# A nanobody against a winged helix-turn-helix domain

Our target is a winged helix-turn-helix domain-containing protein from Alphaproteobacteria. The site we are looking at spans a strand, its neighboring loops and a helical surface.

Here is the target: MTWTFGDFHLDPDRFLLVRRGAAVSLEPQVLALLIHLVQNHHRMVSKDEIVDVVWQGQAVSDASISSRIRSARQAVDDDGARQAVIQTVYGRGFRFVAAVSTASPHHRHDRLRARWSMRPPTR

And here is the starting nanobody: QVQLQESGGGLVQAGGSLRLSCKASGISLRFLVMTWYRQAPGKERELVALINPKGETYTVDSVKGRFTISRDNVQNTVYLEMNNLKPEDTAVYYCNAVAGPNYGSYWGQGTQVTVSS

Here is the predicted structure of the unmutated complex.
């Protein structure tokens, strides 16, 4: 599933952020953070949840979290003053607030592909 | 314990070729997003190429057509084949692996590539 906001395209399966046809270069942890925020754009994401996703639950400082949020904002042409894409919910966490849409593969009309999935796989 | 070990860097004349290897241990790279980054002196580390578990690849425009990423699941190794090298390709090249739904990542120590004019 690919996510679109502004002129950005985010593809979690390829682990890519693209703007105007070119990959945005960013650190893998920053991209992981951004993917998680976009996938949960309907709600606030707590600091503890971010630590679980980005650092696999390892103890980290608030400064480390803030550094990754700053980098995520920079990657999507946002900043801490504007918070037009990533909003801080002070004392709680962060929320992706830009308008986002999704694209899915066109396979809802392919009944033959759905039919073959009912057969046990041969190995 | 997970380790990534890059190799294959060195000094090469412009127009030449190198093949970088990234051997993984402690984890099967079959299920990972594997990425090459590079960092030139005084520059930020930048994306070069990636390969996902499905075998889909992406290569940045500056090296498209010259660099090819590939994977050998039997050898647990990812390669970066670099052809028609240019002085601006001079950098330390880093291998990165992104694991599963938790997006944990692992880095190698890097291998130097130097392209002389």
């Amino acid at each position: 599933m690919t996510w679109t906001f502004g002129d950005f395209h985010l593809d979690p399966d390829r682990f890519l952020l693209v703007r105007r046809g070119a990959a945005v270069s960013l650190e893998p942890q920053v991209l992981a953070l951004l993917i998680h925020l976009v996938q949960n754009h309907h709600r606030m994401v707590s600091k503890d949840e971010i630590v679980d996703v980005v650092w696999q639950g390892q103890a980290v400082s608030d400064a480390s979290i803030s550094s990754r949020i700053r980098s995520a904002r920079q990657a999507v042409d946002d900043d801490g003053a504007r918070q037009a894409v990533i909003q801080t919910v002070y004392g709680r966490g962060f929320r992706f607030v830009a308008a986002v849409s999704t694209a899915s593969p066109h396979h809802r009309h392919d009944r033959l592909r759905a039919r073959w999935s009912m057969r046990p796989p041969t190995r | 314990q997970v380790q990534l070990q890059e190799s294959g860097g060195g000094l090469v004349q412009a127009g030449g070729s190198l093949r970088l290897s990234c051997k993984a241990s402690g984890i099967s790279l079959r299920f990972l997003v594997m990425t090459w980054y590079r960092q030139a002196p005084g520059k930020e580390r930048e994306l070069v190429a990636l390969i996902n578990p499905k075998g889909e690849t992406y290569t940045v425009d500056s090296v498209k057509g010259r660099f090819t990423i590939s994977r050998d699941n039997v050898q647990n190794t990812v390669y970066l084949e670099m052809n028609n090298l240019k002085p601006e390709d001079t950098a330390v090249y880093y291998c990165n692996a992104v694991a599963g739904p938790n997006y944990g990542s692992y880095w190698g120590q890097g291998t130097q590539v130097t392209v002389s004019s």

We number each chain sequentially, without an antibody numbering scheme. All structures and effects on binding are a model's presumably reasonable guesses, not measurements.

At the start, the binder's Val33, Val98 and Tyr103 gather around target Phe15, while its Leu50 and Tyr58 cover target Leu16. From the framework, Tyr37 and Trp107 meet target Pro28, and Arg45 forms a salt bridge with target Glu27. Each trial mutates the binder and is compared with the best design so far, the incumbent.

## Trial 1: N102K

We begin in CDR3, where Asn102 just grazes target Val53 and Gln56. Once N102K is in the sequence, predicted affinity is about the same, so the incumbent stays. The lysine forms a salt bridge with target Asp52, but the cost of shedding water may cancel the benefit.

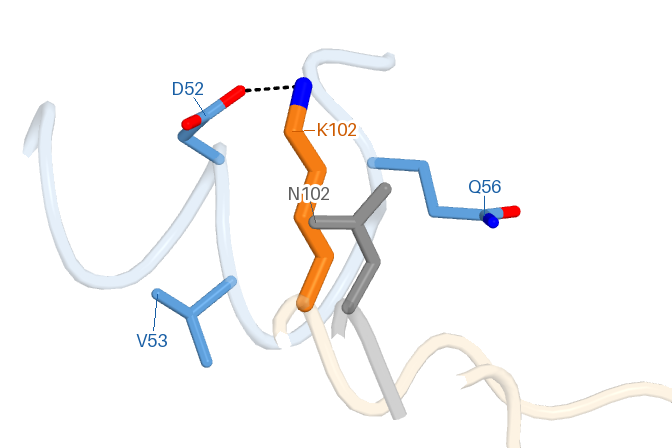
N102K near target Asp52, Val53 and Gln56, with the old side chain gray, the new one orange and target residues blue. Here and below, any dashes link polar atoms that lie close in one sampled model; the text follows the consensus of the predictions, so the two can differ.

## Trial 2: G100Y

Gly100, also in CDR3, has no lasting contact with the target. Introducing G100Y increases predicted affinity, and this becomes the incumbent. Tyr100 rests against target Pro12. Aromatic rings pair well with proline, and replacing glycine may also steady the loop.

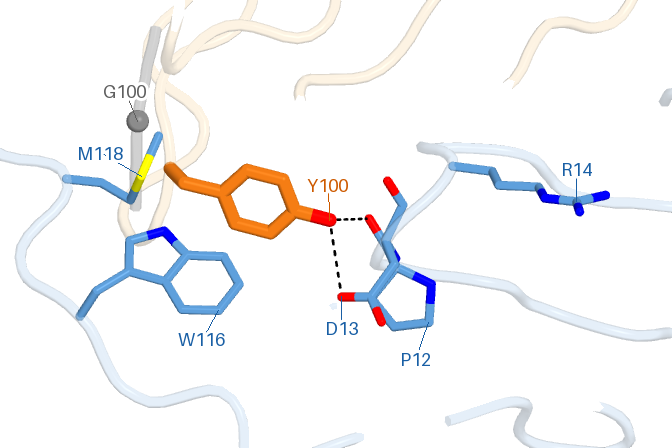
G100Y with target Pro12, Asp13 and Arg14.

## Trial 3: V98I

Val98 in CDR3 sits against target Phe15. Note that V98I is expected to weaken the complex. Isoleucine reaches both Phe15 and target Pro28, but the binder shifts position, suggesting there is little room for extra bulk.

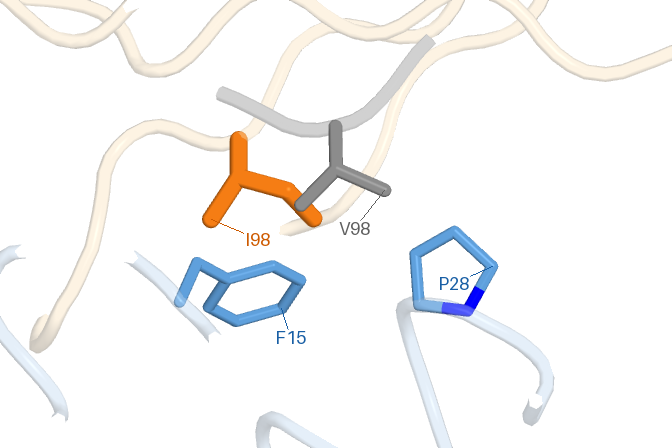
V98I with target Phe15 and Pro28.

## Trial 4: N52S/Y58W/Y103F

In CDR2, Asn52 hydrogen-bonds to the backbone of target Asp13, and Tyr58 lies against target Leu16 and Ala23, bonding to the latter's backbone. Tyr103 in CDR3 touches target Ala32. With these mutations, predicted affinity is far lower. The model cannot place the binder reliably. Disturbing two hydrogen bonds may matter, but we cannot single out a mutation.

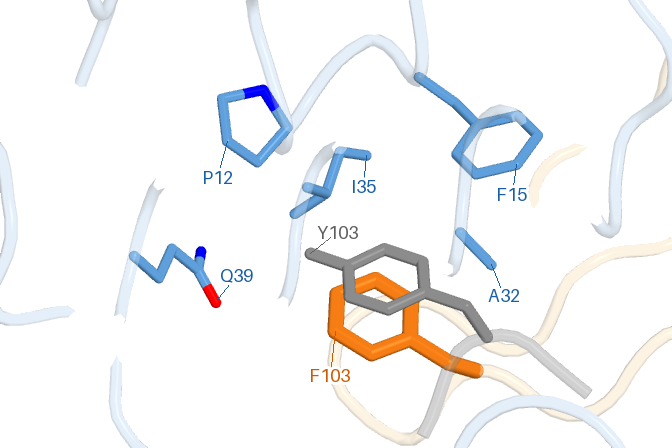
Y103F laid onto the earlier pose, near target Phe15, Ala32 and Ile35.

## Trial 5: Y58R/N96Y/Y106R

Tyr58 again covers target Leu16 and Ala23. In CDR3, Asn96 meets target Pro28, while Tyr106 has no regular partner. Introducing this trio sharply decreases predicted affinity. No dependable binding arrangement emerges. A charge beside Leu16 or crowding at Pro28 could be responsible.

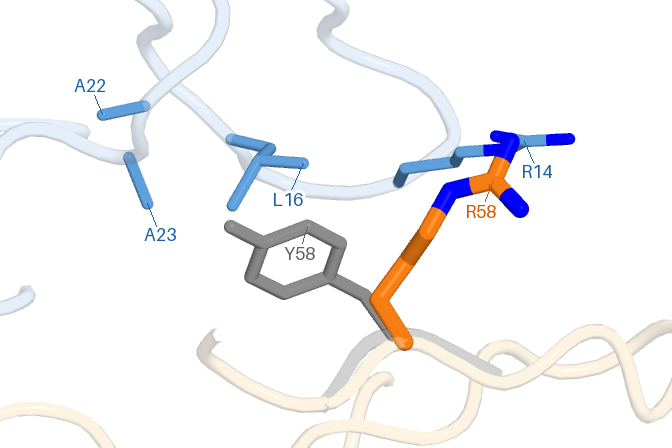
Y58R laid onto the earlier pose, near target Arg14, Leu16 and Ala23.

## Trial 6: N102G

We return to Asn102 and its faint contact with target Val53 and Gln56. N102G is expected to weaken the complex greatly, and the binder's placement becomes uncertain. Such light contacts hardly explain that. Since lysine is tolerated here, perhaps glycine leaves CDR3 too flexible.

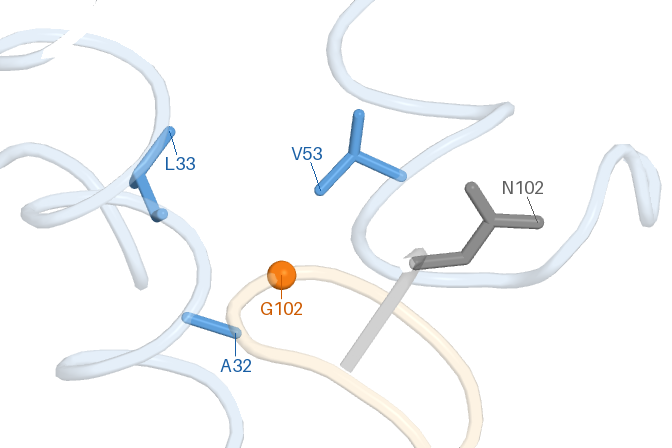
N102G laid onto the earlier pose, near target Ala32, Leu33 and Val53.

## Trial 7: V33L/E56Y/Y100A

Val33 in CDR1 touches target Phe15, Glu56 in CDR2 forms a salt bridge with target Arg14, and Tyr100 meets target Pro12. Once all three are replaced, predicted affinity is lower. The binder moves, with Leu33 still against Phe15 and Tyr56 against Arg14. The salt bridge and the Pro12 contact are gone, and either loss could contribute.

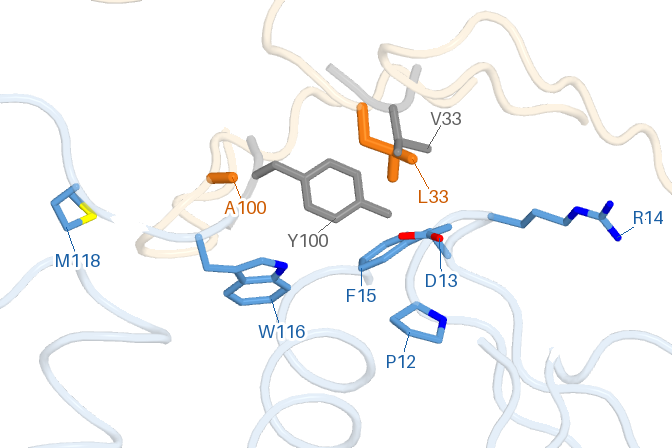
V33L and Y100A with target Pro12, Arg14 and Phe15.

## Trial 8: L50E

Leu50 in CDR2 rests on target Leu16. Introducing L50E greatly decreases predicted affinity. The model finds no convincing complex, probably because a carboxylate is costly to bury against a hydrophobic side chain.

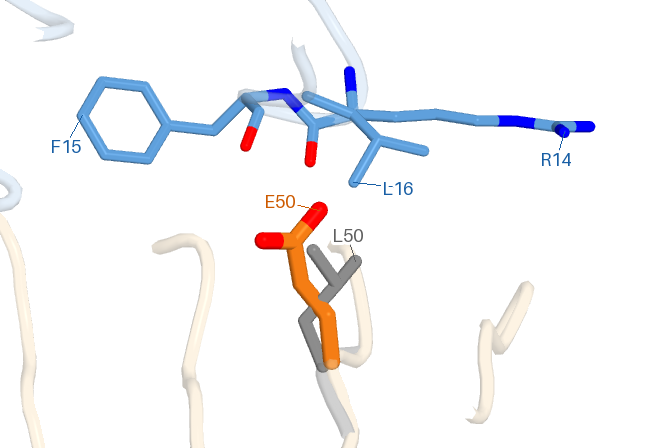
L50E laid onto the earlier pose, near target Arg14, Phe15 and Leu16.

## Trial 9: P101L

Pro101 in CDR3 makes no consistent target contact. Note that P101L is expected to weaken the complex. Leucine finds no partner either, so contacts offer no explanation. Proline's rigidity may help shape the loop.

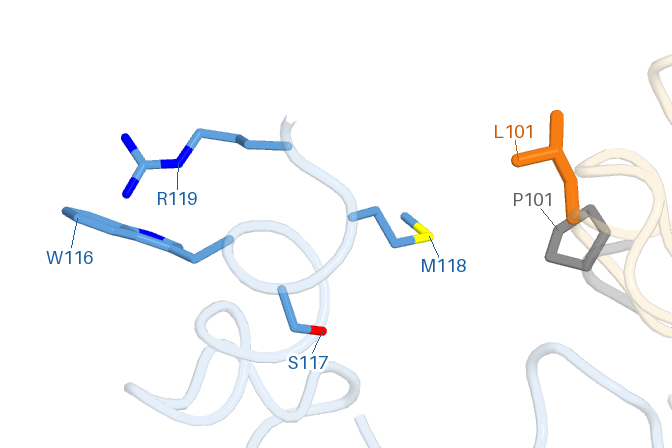
P101L with target Trp116, Ser117, Met118 and Arg119.

## Trial 10: L50V

Back to Leu50, against target Leu16. Once L50V is in the sequence, predicted affinity is higher, and we carry it forward alongside G100Y. Valine keeps the same partner. Unlike glutamate it stays nonpolar, and its smaller size may allow an easier fit.

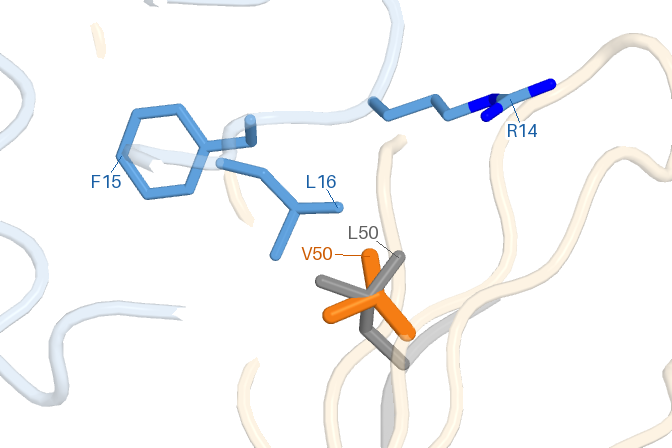
L50V with target Arg14, Phe15 and Leu16.

## Trial 11: P53I

Pro53 in CDR2 has no persistent contact with the target. Introducing P53I decreases predicted affinity. Isoleucine gains no partner, and the binder shifts, losing the close fit of Val50 against target Leu16 and of Glu56 against target Arg14. The effect seems indirect, through loop shape.

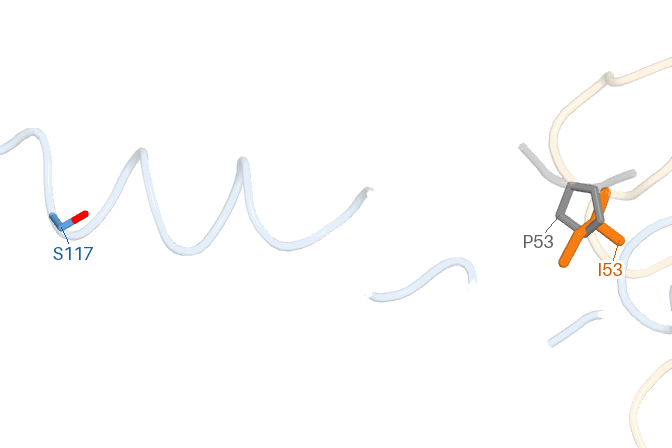
P53I with target Ser117.

## Trial 12: P53M

Now methionine replaces that same noncontacting proline. P53M is expected to leave the complex about as strong, so the incumbent stays. Met53 also finds no partner, the binder moves, and Glu56 no longer nestles against target Arg14. Evidently proline is not essential here.

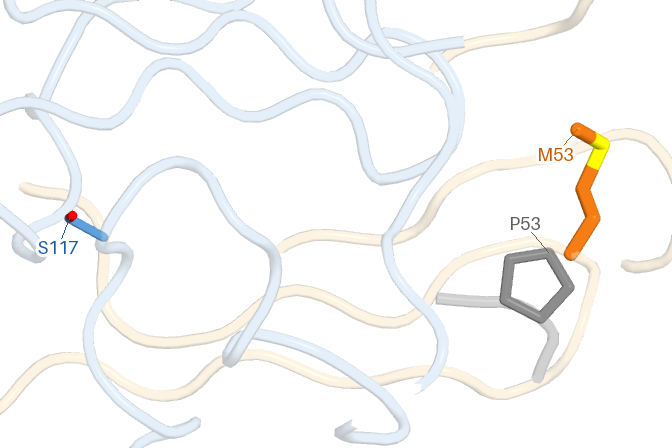
P53M with target Ser117.

## Trial 13: P53V

Next, valine takes the place of Pro53. With P53V, predicted affinity is lower. Valine makes no lasting contact, and Glu56 again loses its packing against target Arg14. That also happens with methionine, so it cannot be the whole explanation. Valine and isoleucine both branch next to the backbone, which this loop may tolerate poorly.

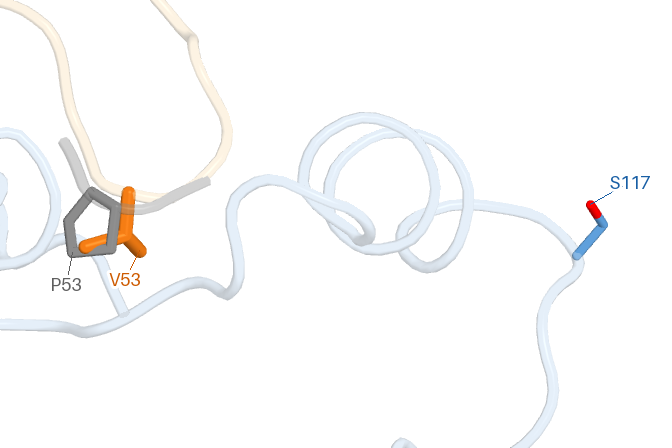
P53V with target Ser117.

## Trial 14: F31L/N52M/V98A

Phe31 in CDR1 has no regular partner, Asn52 now leans on target Arg14, and Val98 meets target Phe15. Introducing these mutations greatly decreases predicted affinity. The binder can no longer be placed with confidence. Losing a polar group beside the Arg14 loop is one possible cause, though none of the three is isolated.

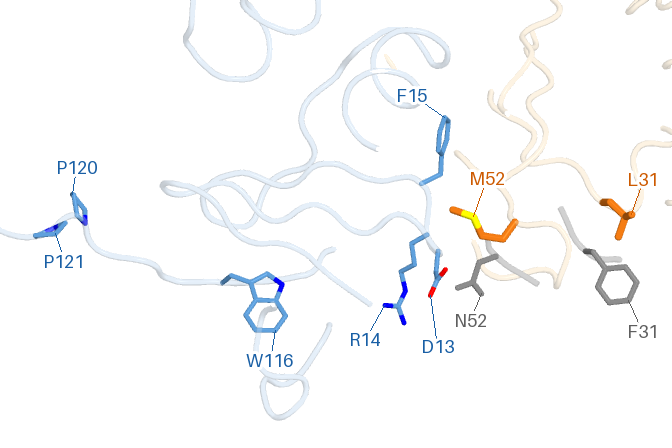
N52M and F31L laid onto the earlier pose, near target Asp13, Arg14 and Phe15.

## Trial 15: E56D/N96S/Y103M

Glu56 pairs with target Arg14, Asn96 touches target Pro28, and Tyr103 spans target Phe15, Ala32 and Ile35. Note that this combination is expected to weaken the complex greatly. Asp56 keeps the salt bridge, but Ser96 only brushes Pro28, and Met103 only brushes target Gln56. As the binder shifts, Tyr100 gains Phe15 and Val50 loses Leu16. Thinner packing across the site is a plausible cause.

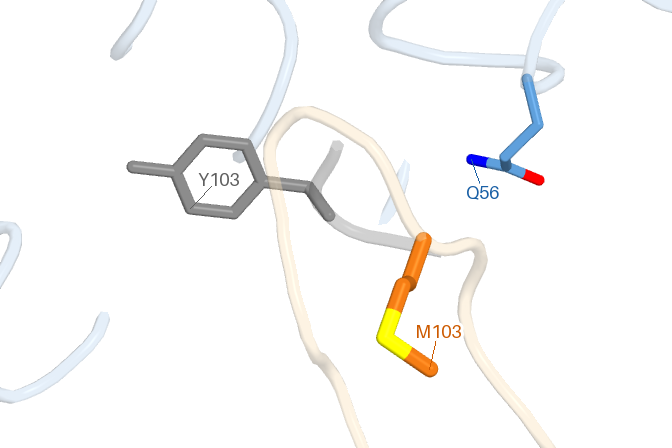
Y103M near target Gln56, with the old binder laid onto the new pose.

## Trial 16: T59E/Y103N/S105N

Thr59 in CDR2 has no stable contact. In CDR3, Tyr103 covers target Phe15, Ala32 and Ile35, and Ser105 grazes target Pro28. Once these mutations are in, predicted affinity is higher, and all three join the incumbent.

Asn103 sits against target Ala32 and Val53, hydrogen-bonds to the Val53 backbone, and bonds through its own backbone to target Gln56. Asn105 meets target Gln29, while Glu59 has no partner. The binder shifts, and Val50 leaves Leu16. The new polar contacts may outweigh the lost aromatic packing, but the credit belongs to the set.

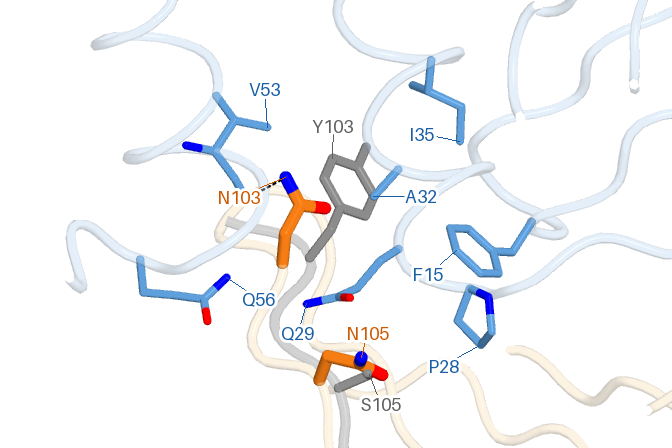
Y103N and S105N with target Gln29, Ala32, Val53 and Gln56.

## Trial 17: T57S/V98A/Y100L

Thr57 in CDR2 has no consistent partner, and Val98 touches target Phe15. Tyr100 now lies against target Ile35 and hydrogen-bonds to target Gln39. Introducing this trio leaves predicted affinity about the same, so we keep the incumbent. Ala98 and Leu100 both meet Phe15, the Ser57 backbone bonds to target Arg14, and Val50 regains Leu16. These gains may offset the lost tyrosine contacts.

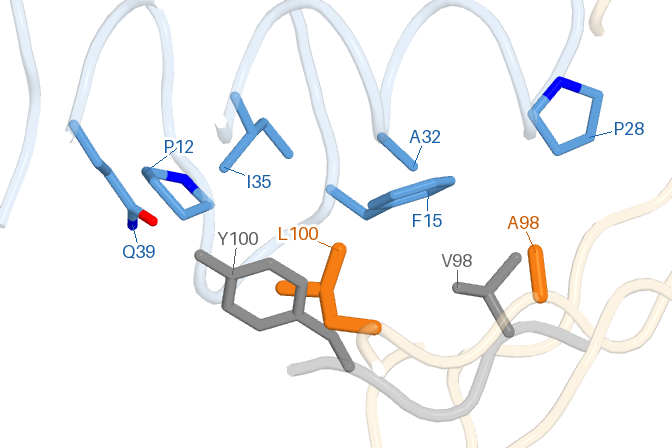
Y100L and V98A with target Phe15, Ile35 and Gln39.

## What this target wants

The best design comes from trial 16 and carries L50V/T59E/G100Y/Y103N/S105N. It is predicted to bind far better than the start, with a confidently modelled interface.

Here is its sequence: QVQLQESGGGLVQAGGSLRLSCKASGISLRFLVMTWYRQAPGKERELVAVINPKGETYEVDSVKGRFTISRDNVQNTVYLEMNNLKPEDTAVYYCNAVAYPNNGNYWGQGTQVTVSS

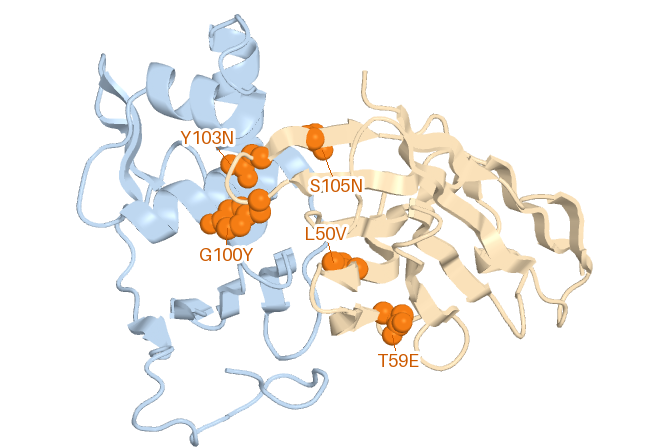
The final complex, with the target pale blue, the binder pale orange and side chains that differ from the start as orange spheres.

The predictions favor compact hydrophobic residues at binder positions 33 and 98, against target Phe15, and a small nonpolar one at 50, although its Leu16 contact comes and goes. Binder Tyr58 covers target Leu16 and Ala23, while Tyr37, Asn96 and Trp107 surround target Pro28.

Polar contacts frame this core. Binder Arg45 and Glu56 pair with target Glu27 and Arg14, and binder Tyr37, Asn52 and Tyr58 hydrogen-bond to the target's backbone. In CDR3, the predictions favor tyrosine at 100, reaching target Ile35 and Gln39. As part of a set, they also favor asparagines at 103 and 105, toward target Val53, Gln56 and Gln29.

They argue against a negative charge at binder position 50, extra bulk at 98, valine or isoleucine at 53, leucine at 101 and glycine at 102. Those last three positions touch the target little or not at all, so loop shape probably deserves as much care as the contacts themselves.